Engineer: This site offers a binder an awkward mix: greasy side chains that favor burial, set among glutamines and exposed backbone that need water or a hydrogen-bond partner. It belongs to a glutaredoxin domain-containing protein from an unclassified Shewanella, and the binder is a nanobody, numbered sequentially along its chain.

The target sequence, possibly one domain of the protein: MKQGLLLLLIGFCLYKAWQDFGPKPSLPPLYNEPYIAVYGRDSCGHTQRLLQGLKQQGIEPHYLNVDDMNIADSLRARMEKQNIETQRYNLPVVDVNASLTIRPTLASVQDSFLNQ

The starting nanobody: QVQLVESGGGLVQAGGSLRLSCAASGFTGGILYGAWYRQAPGKEREWVAAINTRTGKTRYADSVKGRFTISRDNAKNTVYLQMNSLKPEDTAVYYCNVYILISGTNLRSYWGQGTQVTVSA

The two are predicted to dock like this:
């Protein structure tokens, strides 16, 4: 009894560690083409500065406004699949070809897109 | 004063081949990324193929895999699309899109004017 309970507790801890730190399934891409998708909102200064910077370089990102509950729910599901914290997170969240980053710089978004 | 010159379009019978070229000039850096898009009448522009010009890694839309090949010649600042086994549904205006490092860290995206490809049955 005590040894069986200990093994169950060890098994649960190992399961939690694997769940937290093990390899994650890859995300399906949002679009067929190579893309930059920016999750944010109109009132977020960081979101708007990133969008402006991309547009000034002739880059047309997909803007996904998280005030739409369907977009917010979809983003949360994709973040959970990658074990990214969803209770609190900063905007923008950027998806470059199925790779999520939180509040990246313009330069890092460009590097991710070009180095695919 | 970046310039893009697209060429190689035309009329071809189904099963035939065409090679599109997109030559860029007017900059000291290089093309870092190239892509081809197409737009059929009454449809939205759709992506066809892309290439990382530094590594040569390529990606293709499912509708063209195995038939189309994107490539580049970095010395000529040119991106190509070899289109084989053409079908009537490939009929569209084809646009080249390139990301060019103008100087230093000054990156810009440019679009060609388009070249018509017509595939007859």
């Amino acid at each position: 009894m005590k040894q069986g309970l200990l093994l169950l507790l060890i098994g649960f801890c190992l399961y939690k560690a694997w769940q937290d730190f093990g390899p994650k399934p890859s995300l399906p891409p949002l679009y067929n083409e190579p893309y930059i998708a920016v999750y944010g909102r109109d009132s977020c200064g960081h979101t708007q500065r990133l969008l402006q910077g991309l547009k000034q370089q002739g880059i047309e990102p997909h803007y996904l406004n998280v005030d739409d509950m369907n977009i917010a729910d979809s983003l949360r599901a994709r973040m959970e699949k990658q074990n990214i914290e969803t209770q609190r997170y900063n905007l923008p969240v950027v998806d470059v070809n199925a790779s999520l980053t939180i509040r990246p710089t313009l330069a890092s978004v460009q590097d991710s897109f070009l180095n695919q | 004063q970046v310039q893009l010159v697209e060429s190689g379009g035309g009329l071809v019978q189904a099963g035939g081949s065409l090679r599109l070229s997109c030559a860029a000039s007017g900059f000291t850096g290089g093309i870092l990324y190239g892509a081809w898009y197409r737009q059929a009448p009454g449809k939205e522009r759709e992506w066809v193929a892309a290439i990382n010009t530094r590594t040569g890694k390529t990606r293709y839309a499912d509708s063209v895999k195995g038939r189309f090949t994107i490539s580049r010649d970095n010395a000529k600042n040119t991106v190509y699309l070899q289109m084989n086994s053409l079908k009537p549904e490939d009929t569209a205006v084809y646009y080249c899109n390139v990301y060019i490092l103008i100087s230093g860290t000054n990156l810009r995206s440019y679009w060609g004017q388009g070249t018509q490809v017509t595939v007859s049955a």

Analyst: Nothing here has been made or measured; structures and binding effects alike are predictions. In the starting model, the binder's Leu32 and Tyr33, in CDR1, lie against the target's helical Leu114, and Tyr33 also meets Phe113. Framework Trp47 covers the target's loop residues Glu33 and Pro34. CDR2 reaches Leu114 and Gln116, while CDR3 spans Gln57 to Ile59 and the helix bearing Gln110, Phe113 and Leu114.

Engineer: Would Leu107His, in CDR3, help or hurt the interaction?

Analyst: Neither, by prediction. Leucine rests on the target's Gln110, whereas histidine only grazes Gln57. The binder's Tyr99 gains a hydrogen bond to Gln110 but leaves Phe113, so gains and losses may cancel. The starting design remains the running best.

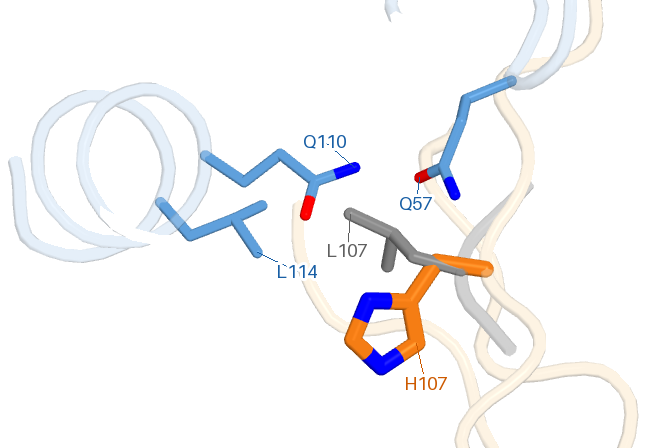
Leu107His near the target's Gln57, Gln110 and Leu114, with the old side chain gray, the new one orange and target residues blue. These views use one predicted model apiece and draw its polar contacts as dashes; the description keeps to bonds found in a majority of the models.

Engineer: Assume Arg108Gln is introduced next door. Is binding predicted to drop?

Analyst: No, it is predicted to stay level. Both side chains lie against the target's Gln57, suggesting that this contact needs no positive charge. The substitution is not kept.

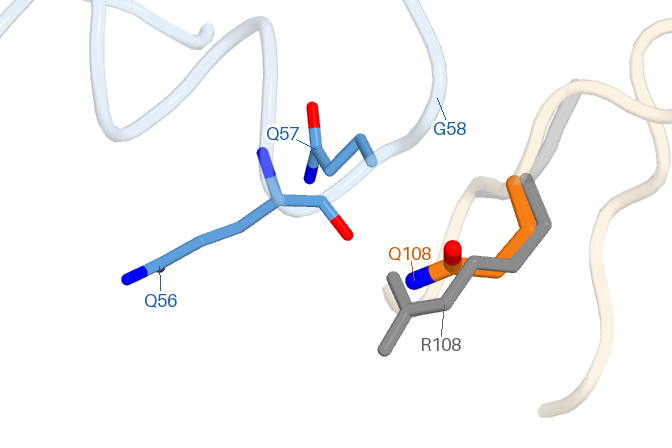
Arg108Gln beside the target's Gln56, Gln57 and Gly58.

Engineer: Do Tyr33Gly and Tyr99Leu together leave binding unchanged?

Analyst: No, predicted binding goes down, and the candidate has no reliable pose. Both tyrosines cover the target's Phe113 and Leu114, with Tyr99 also reaching Ile59. Removing both rings probably uncovers that hydrophobic patch, though their separate effects are unknown.

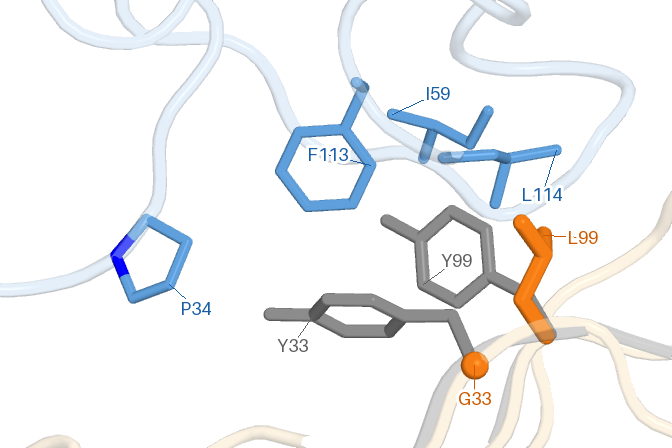
Tyr33Gly and Tyr99Leu laid onto the earlier pose, with the target's Pro34, Ile59, Phe113 and Leu114.

Engineer: How would you tag Tyr33His alone: better, worse or tie?

Analyst: Worse, in the prediction, with the binder's placement uncertain. Histidine keeps a ring, but a smaller, more polar one, which plausibly suits the target's Phe113 and Leu114 less well.

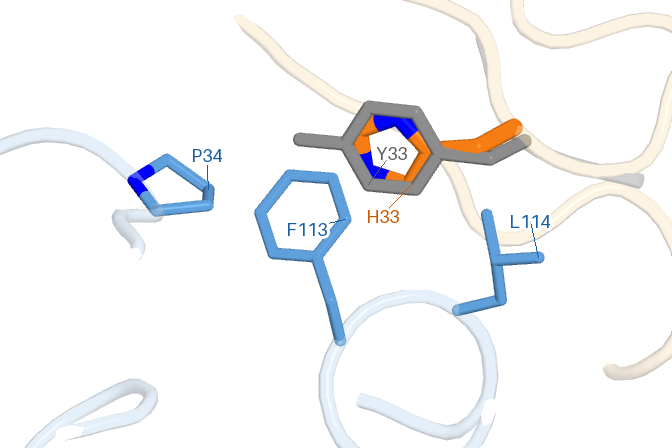
Tyr33His with the target's Pro34, Phe113 and Leu114.

Engineer: Would Tyr33Ile with Lys57Thr, in CDR2, help or hurt?

Analyst: Neither, really, as modelled. Isoleucine retains the contacts with the target's Phe113 and Leu114, so an aliphatic side chain can serve here. Threonine gives up lysine's contact with Gln116, while the binder's Ala50 picks up Pro34 and its Arg59 bonds to the Asn32 backbone. The running best stands.

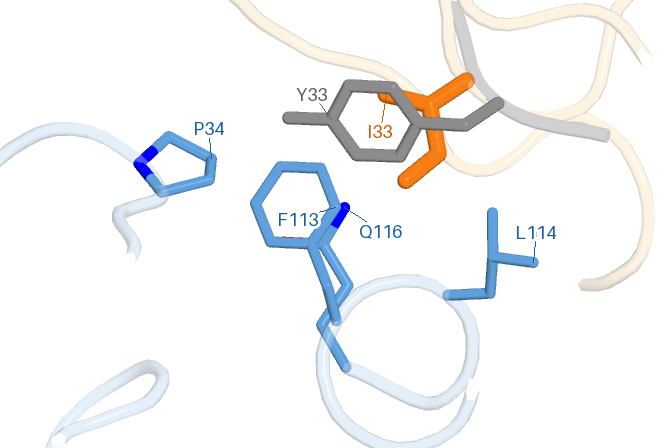
Tyr33Ile with the target's Pro34, Phe113, Leu114 and Gln116.

Engineer: Suppose Leu107Tyr and Arg108Tyr go in. Is binding expected to fall?

Analyst: No, it is expected to hold steady. Tyr107 keeps the target's Gln110, adds a hydrogen bond to it through its own backbone, and reaches Leu114. Tyr108 takes over against Gln57. The extra contacts bring no clear advantage, and neither substitution is kept.

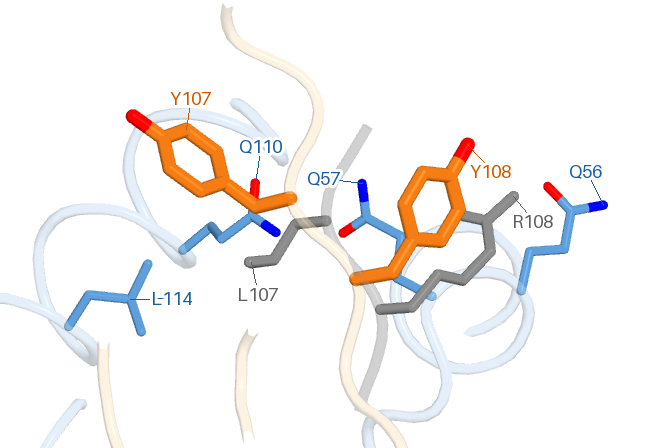
Leu107Tyr and Arg108Tyr with the target's Gln56, Gln57, Gln110 and Leu114.

Engineer: Does binding stay the same with Tyr99Lys and Ser109Glu, both in CDR3?

Analyst: No, predicted binding falls sharply, and no dependable pose emerges. Lysine puts a charge where tyrosine covers the target's Ile59, Phe113 and Leu114. Glutamate puts another where serine sits against Gly58 and bonds backbone to backbone with Gln57. Either could be costly to bury.

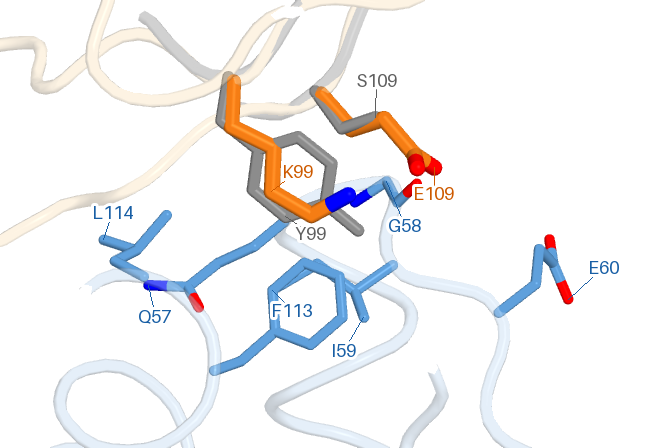
Tyr99Lys and Ser109Glu laid onto the earlier pose, with the target's Gln57, Gly58, Ile59, Phe113 and Leu114.

Engineer: Better, worse or tie for Arg108His with Ser109Arg?

Analyst: Worse, by prediction, and the binding geometry is unsettled. Since position 108 accepts glutamine and tyrosine, suspicion falls on replacing the serine that lies close to the target's Gln57 and Gly58, but the pair cannot establish that.

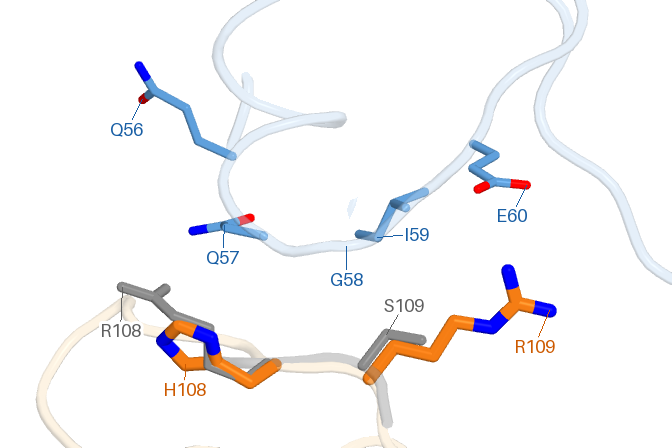
Arg108His and Ser109Arg with the target's Gln56 through Glu60.

Engineer: Would Leu107Asp with Arg108Phe help or hurt?

Analyst: Hurt, according to the model, which cannot place this candidate with confidence. Phenylalanine resembles the tolerated tyrosine against the target's Gln57, so a short, charged aspartate replacing leucine against Gln110 seems the likelier cause.

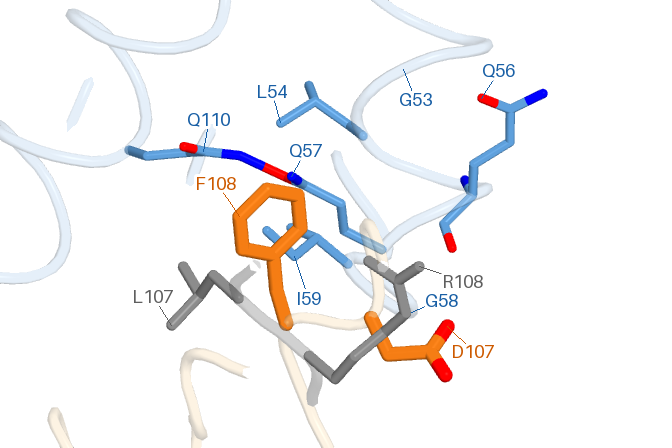
Leu107Asp and Arg108Phe laid onto the earlier pose, with the target's Gln56, Gln57, Ile59 and Gln110.

Engineer: Assume Tyr99Val and Leu107Thr. Is binding predicted to drop?

Analyst: Yes, it is predicted to drop steeply, leaving no trustworthy pose. Both replacements are short and branch near the backbone. They may fail to span the distance to the target's Ile59, Phe113, Leu114 and Gln110.

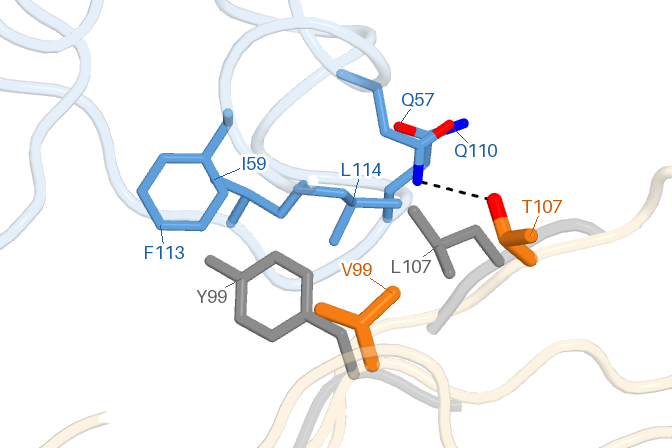
Tyr99Val and Leu107Thr with the target's Ile59, Gln110, Phe113 and Leu114.

Engineer: Do Tyr33Leu and Ser109Met leave binding unchanged?

Analyst: No, computed binding goes down, and the pose is doubtful. Leucine might fit the target's Phe113 and Leu114 differently from isoleucine, or methionine might crowd serine's spot beside Gly58.

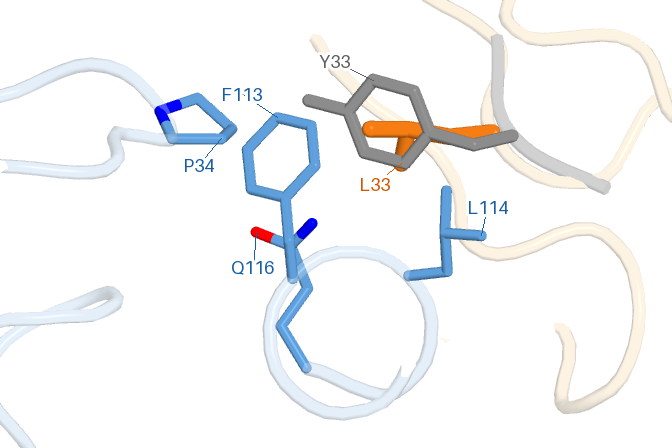
Tyr33Leu with the target's Pro34, Phe113, Leu114 and Gln116.

Engineer: Which tag fits Tyr33Val with Ser109Gly: better, worse or tie?

Analyst: Worse, as predicted, again without a settled pose. Valine offers the target's Phe113 and Leu114 less surface. Glycine cannot crowd anything, but may loosen the backbone that pairs with Gln57.

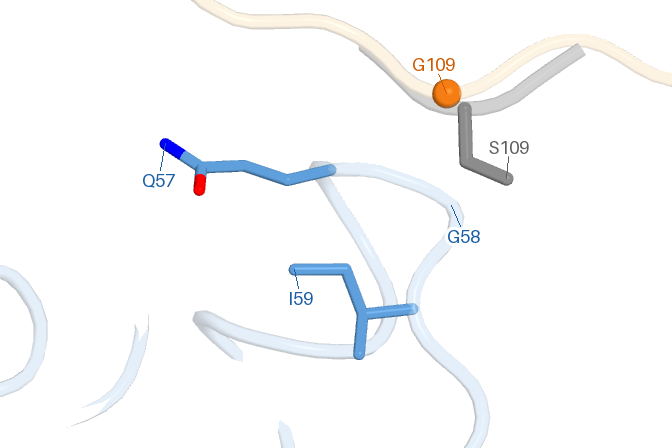
Ser109Gly with the target's Gln57, Gly58 and Ile59.

Engineer: Would Tyr33Leu with Tyr99His help or hurt?

Analyst: Hurt badly, in the prediction. No firm pose remains to inspect, but both tyrosines over the target's Phe113 and Leu114 are replaced by smaller residues, one of them polar, which probably covers the patch poorly.

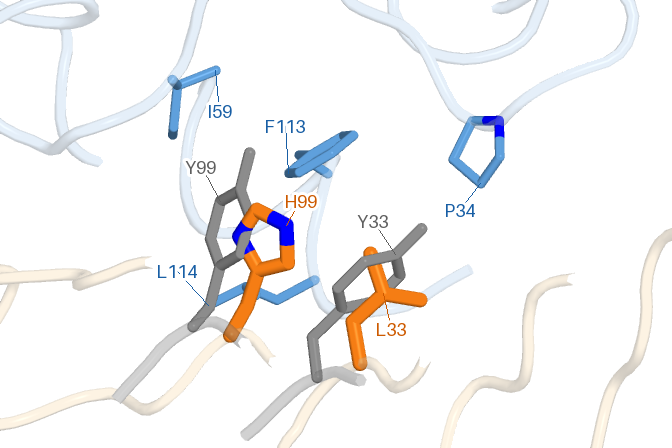
Tyr33Leu and Tyr99His with the target's Pro34, Ile59, Phe113 and Leu114.

Engineer: Suppose Tyr33Phe is introduced alone. Is binding predicted to drop?

Analyst: No, it is predicted to rise. The ring keeps the target's Phe113 and trades Leu114 for Pro34 and Gln116, while the binder's Arg59 gains a hydrogen bond to the Asn32 backbone. Without its hydroxyl, the ring may settle more easily toward the proline in this setting. This becomes the running best.

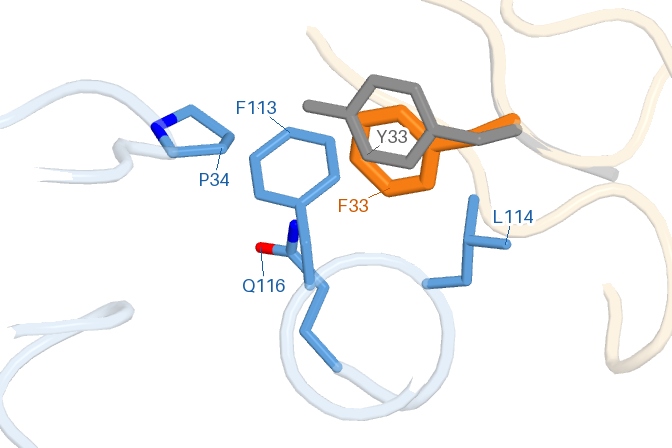
Tyr33Phe with the target's Pro34, Phe113, Leu114 and Gln116.

Engineer: On that design, do Leu32Asp and Asn52Trp leave binding unchanged?

Analyst: No, predicted binding goes up, and both are carried forward. Aspartate still touches the target's Leu114. In CDR2, asparagine's hydrogen bonds to the Leu114 and Gln116 backbone give way to a tryptophan that lies against Pro34, Leu114 and Gln116 and bonds to the Phe113 backbone. The binder's Ala50 also gains Pro34, though its Tyr99 leaves Leu114. Tryptophan, with broad surface and a hydrogen-bond donor, is the likelier contributor, but it is not isolated.

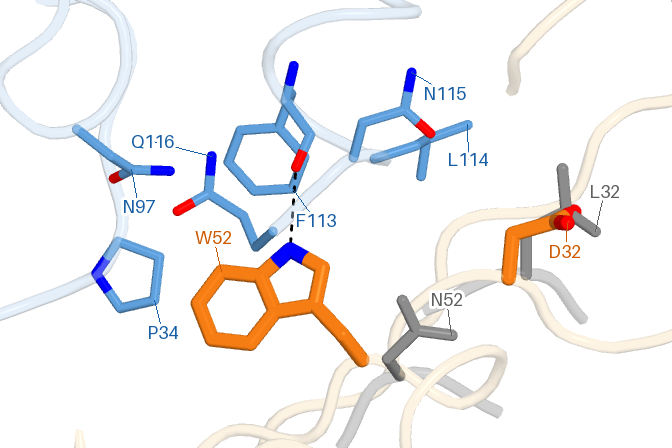
Leu32Asp and Asn52Trp with the target's Pro34, Phe113, Leu114 and Gln116.

Engineer: Tag Asp32Trp with Phe33Tyr: better, worse or tie?

Analyst: Better, by prediction, making this the running best. Tryptophan replaces a charge against the target's Leu114, plausibly a more comfortable match. The restored tyrosine keeps Pro34 and Phe113, so its hydroxyl is acceptable here. The binder's Thr55 gains a bond to the Gln116 backbone, while its Arg54 and Leu101 leave Leu114. Neither substitution can take sole credit.

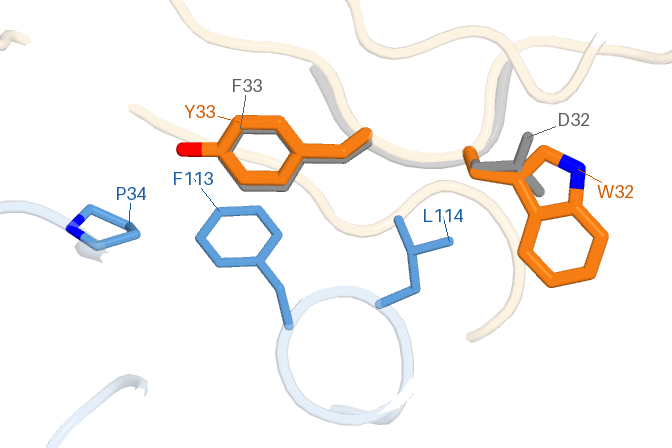
Asp32Trp and Phe33Tyr with the target's Pro34, Phe113 and Leu114.

Engineer: Would Tyr99Ile help or hurt?

Analyst: Hurt greatly, as modelled. Tyrosine bridges the target's Ile59 and Phe113, whereas isoleucine ends up at Pro34 in a shifted pose. The binder's Trp32 finds new contacts, but its Tyr33 loses Phe113 and its Trp47 loses Glu33 and Pro34. This lone substitution suggests that hydrophobicity is insufficient at 99 and that the ring's reach or shape matters.

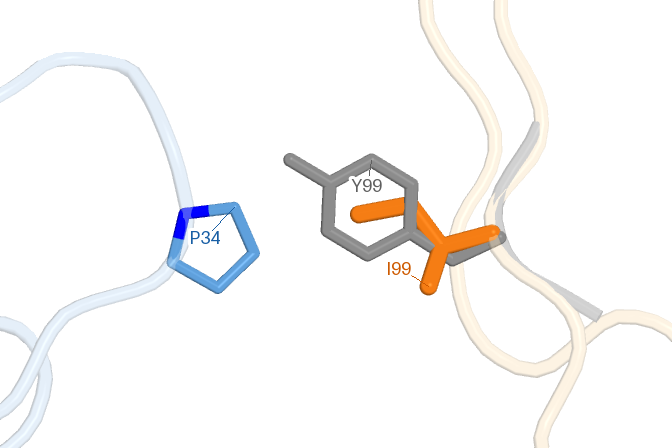
Tyr99Ile near the target's Pro34, with the old binder laid onto the new pose.

Engineer: Assume Ala50Gly, in CDR2, and Arg108Asn. Is binding predicted to drop?

Analyst: Yes, a large drop is predicted. Alanine touches the target's Pro34 and arginine its Gln57, but neither shorter replacement holds a steady contact. The pose shifts, again pulling the binder's Tyr33 and Trp47 from their partners. Even alanine's methyl group may matter, though the pair leaves that open.

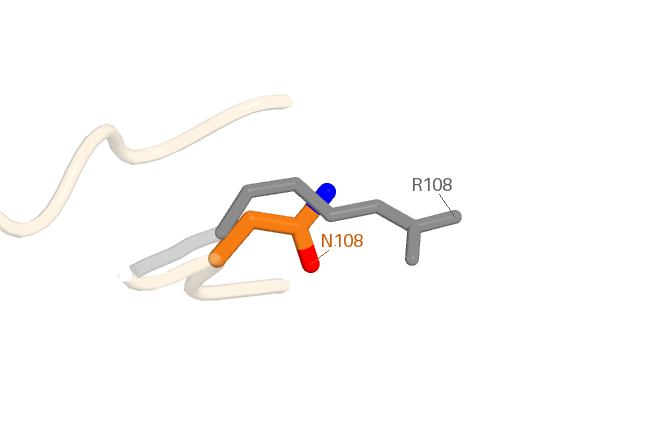
Arg108Asn with the old binder laid onto the new pose and no target residue close enough to draw.

Engineer: Does Lys57Thr alone leave binding unchanged?

Analyst: Yes, essentially unchanged in the prediction. Lysine rests against the target's Gln116, and threonine instead bonds to its backbone, apparently an even trade. Lysine stays.

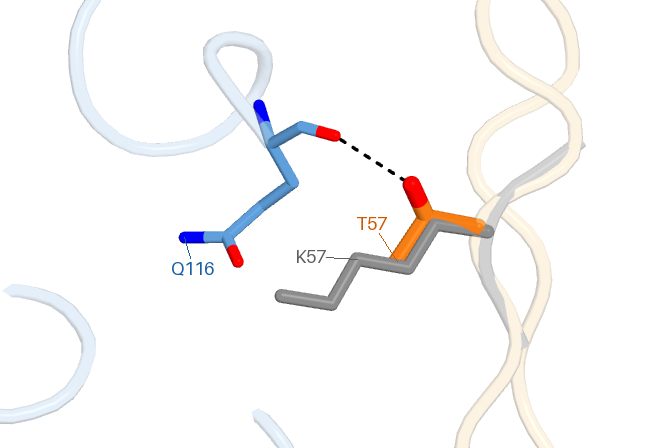
Lys57Thr with the target's Gln116.

Engineer: Which design comes out best overall?

Analyst: The one from Asp32Trp with Phe33Tyr. It differs from the start only by Leu32Trp and Asn52Trp, yet is predicted to bind far better, with a confidently modelled interface.

Its sequence: QVQLVESGGGLVQAGGSLRLSCAASGFTGGIWYGAWYRQAPGKEREWVAAIWTRTGKTRYADSVKGRFTISRDNAKNTVYLQMNSLKPEDTAVYYCNVYILISGTNLRSYWGQGTQVTVSA

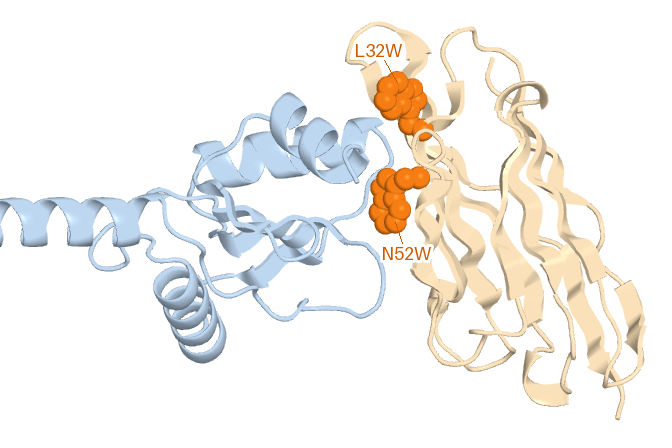
The whole final complex, with the target pale blue, the binder pale orange and side chains that differ from the start as orange spheres.

Engineer: So what does this target want from a binder?

Analyst: The predictions favor aromatic cover over the target's Pro34, Ile59, Phe113 and Leu114. On the binder, that means tyrosine at 99, tyrosine or phenylalanine at 33, and tryptophans at 32 and 52, although each tryptophan arrives with another substitution. Trp47 and Ala50 complete the cover of Pro34.

Around that core, the modelled hydrogen bonds go to the target's backbone: from the binder's Trp52 to Phe113, Thr55 to Gln116, Arg59 to Asn32, and Ser109 to Gln57 and Gly58. Serine is the safest choice at 109, since every candidate replacing it fares worse, albeit always with a second change. There is more freedom at the binder's 57, which accepts lysine or threonine; 107, which accepts leucine, histidine or tyrosine; and 108, which accepts arginine, glutamine or tyrosine.

The predictions disfavor replacing Tyr99 or putting histidine at 33 and, less certainly, shrinking Ala50 or using short polar side chains at 107 and 108.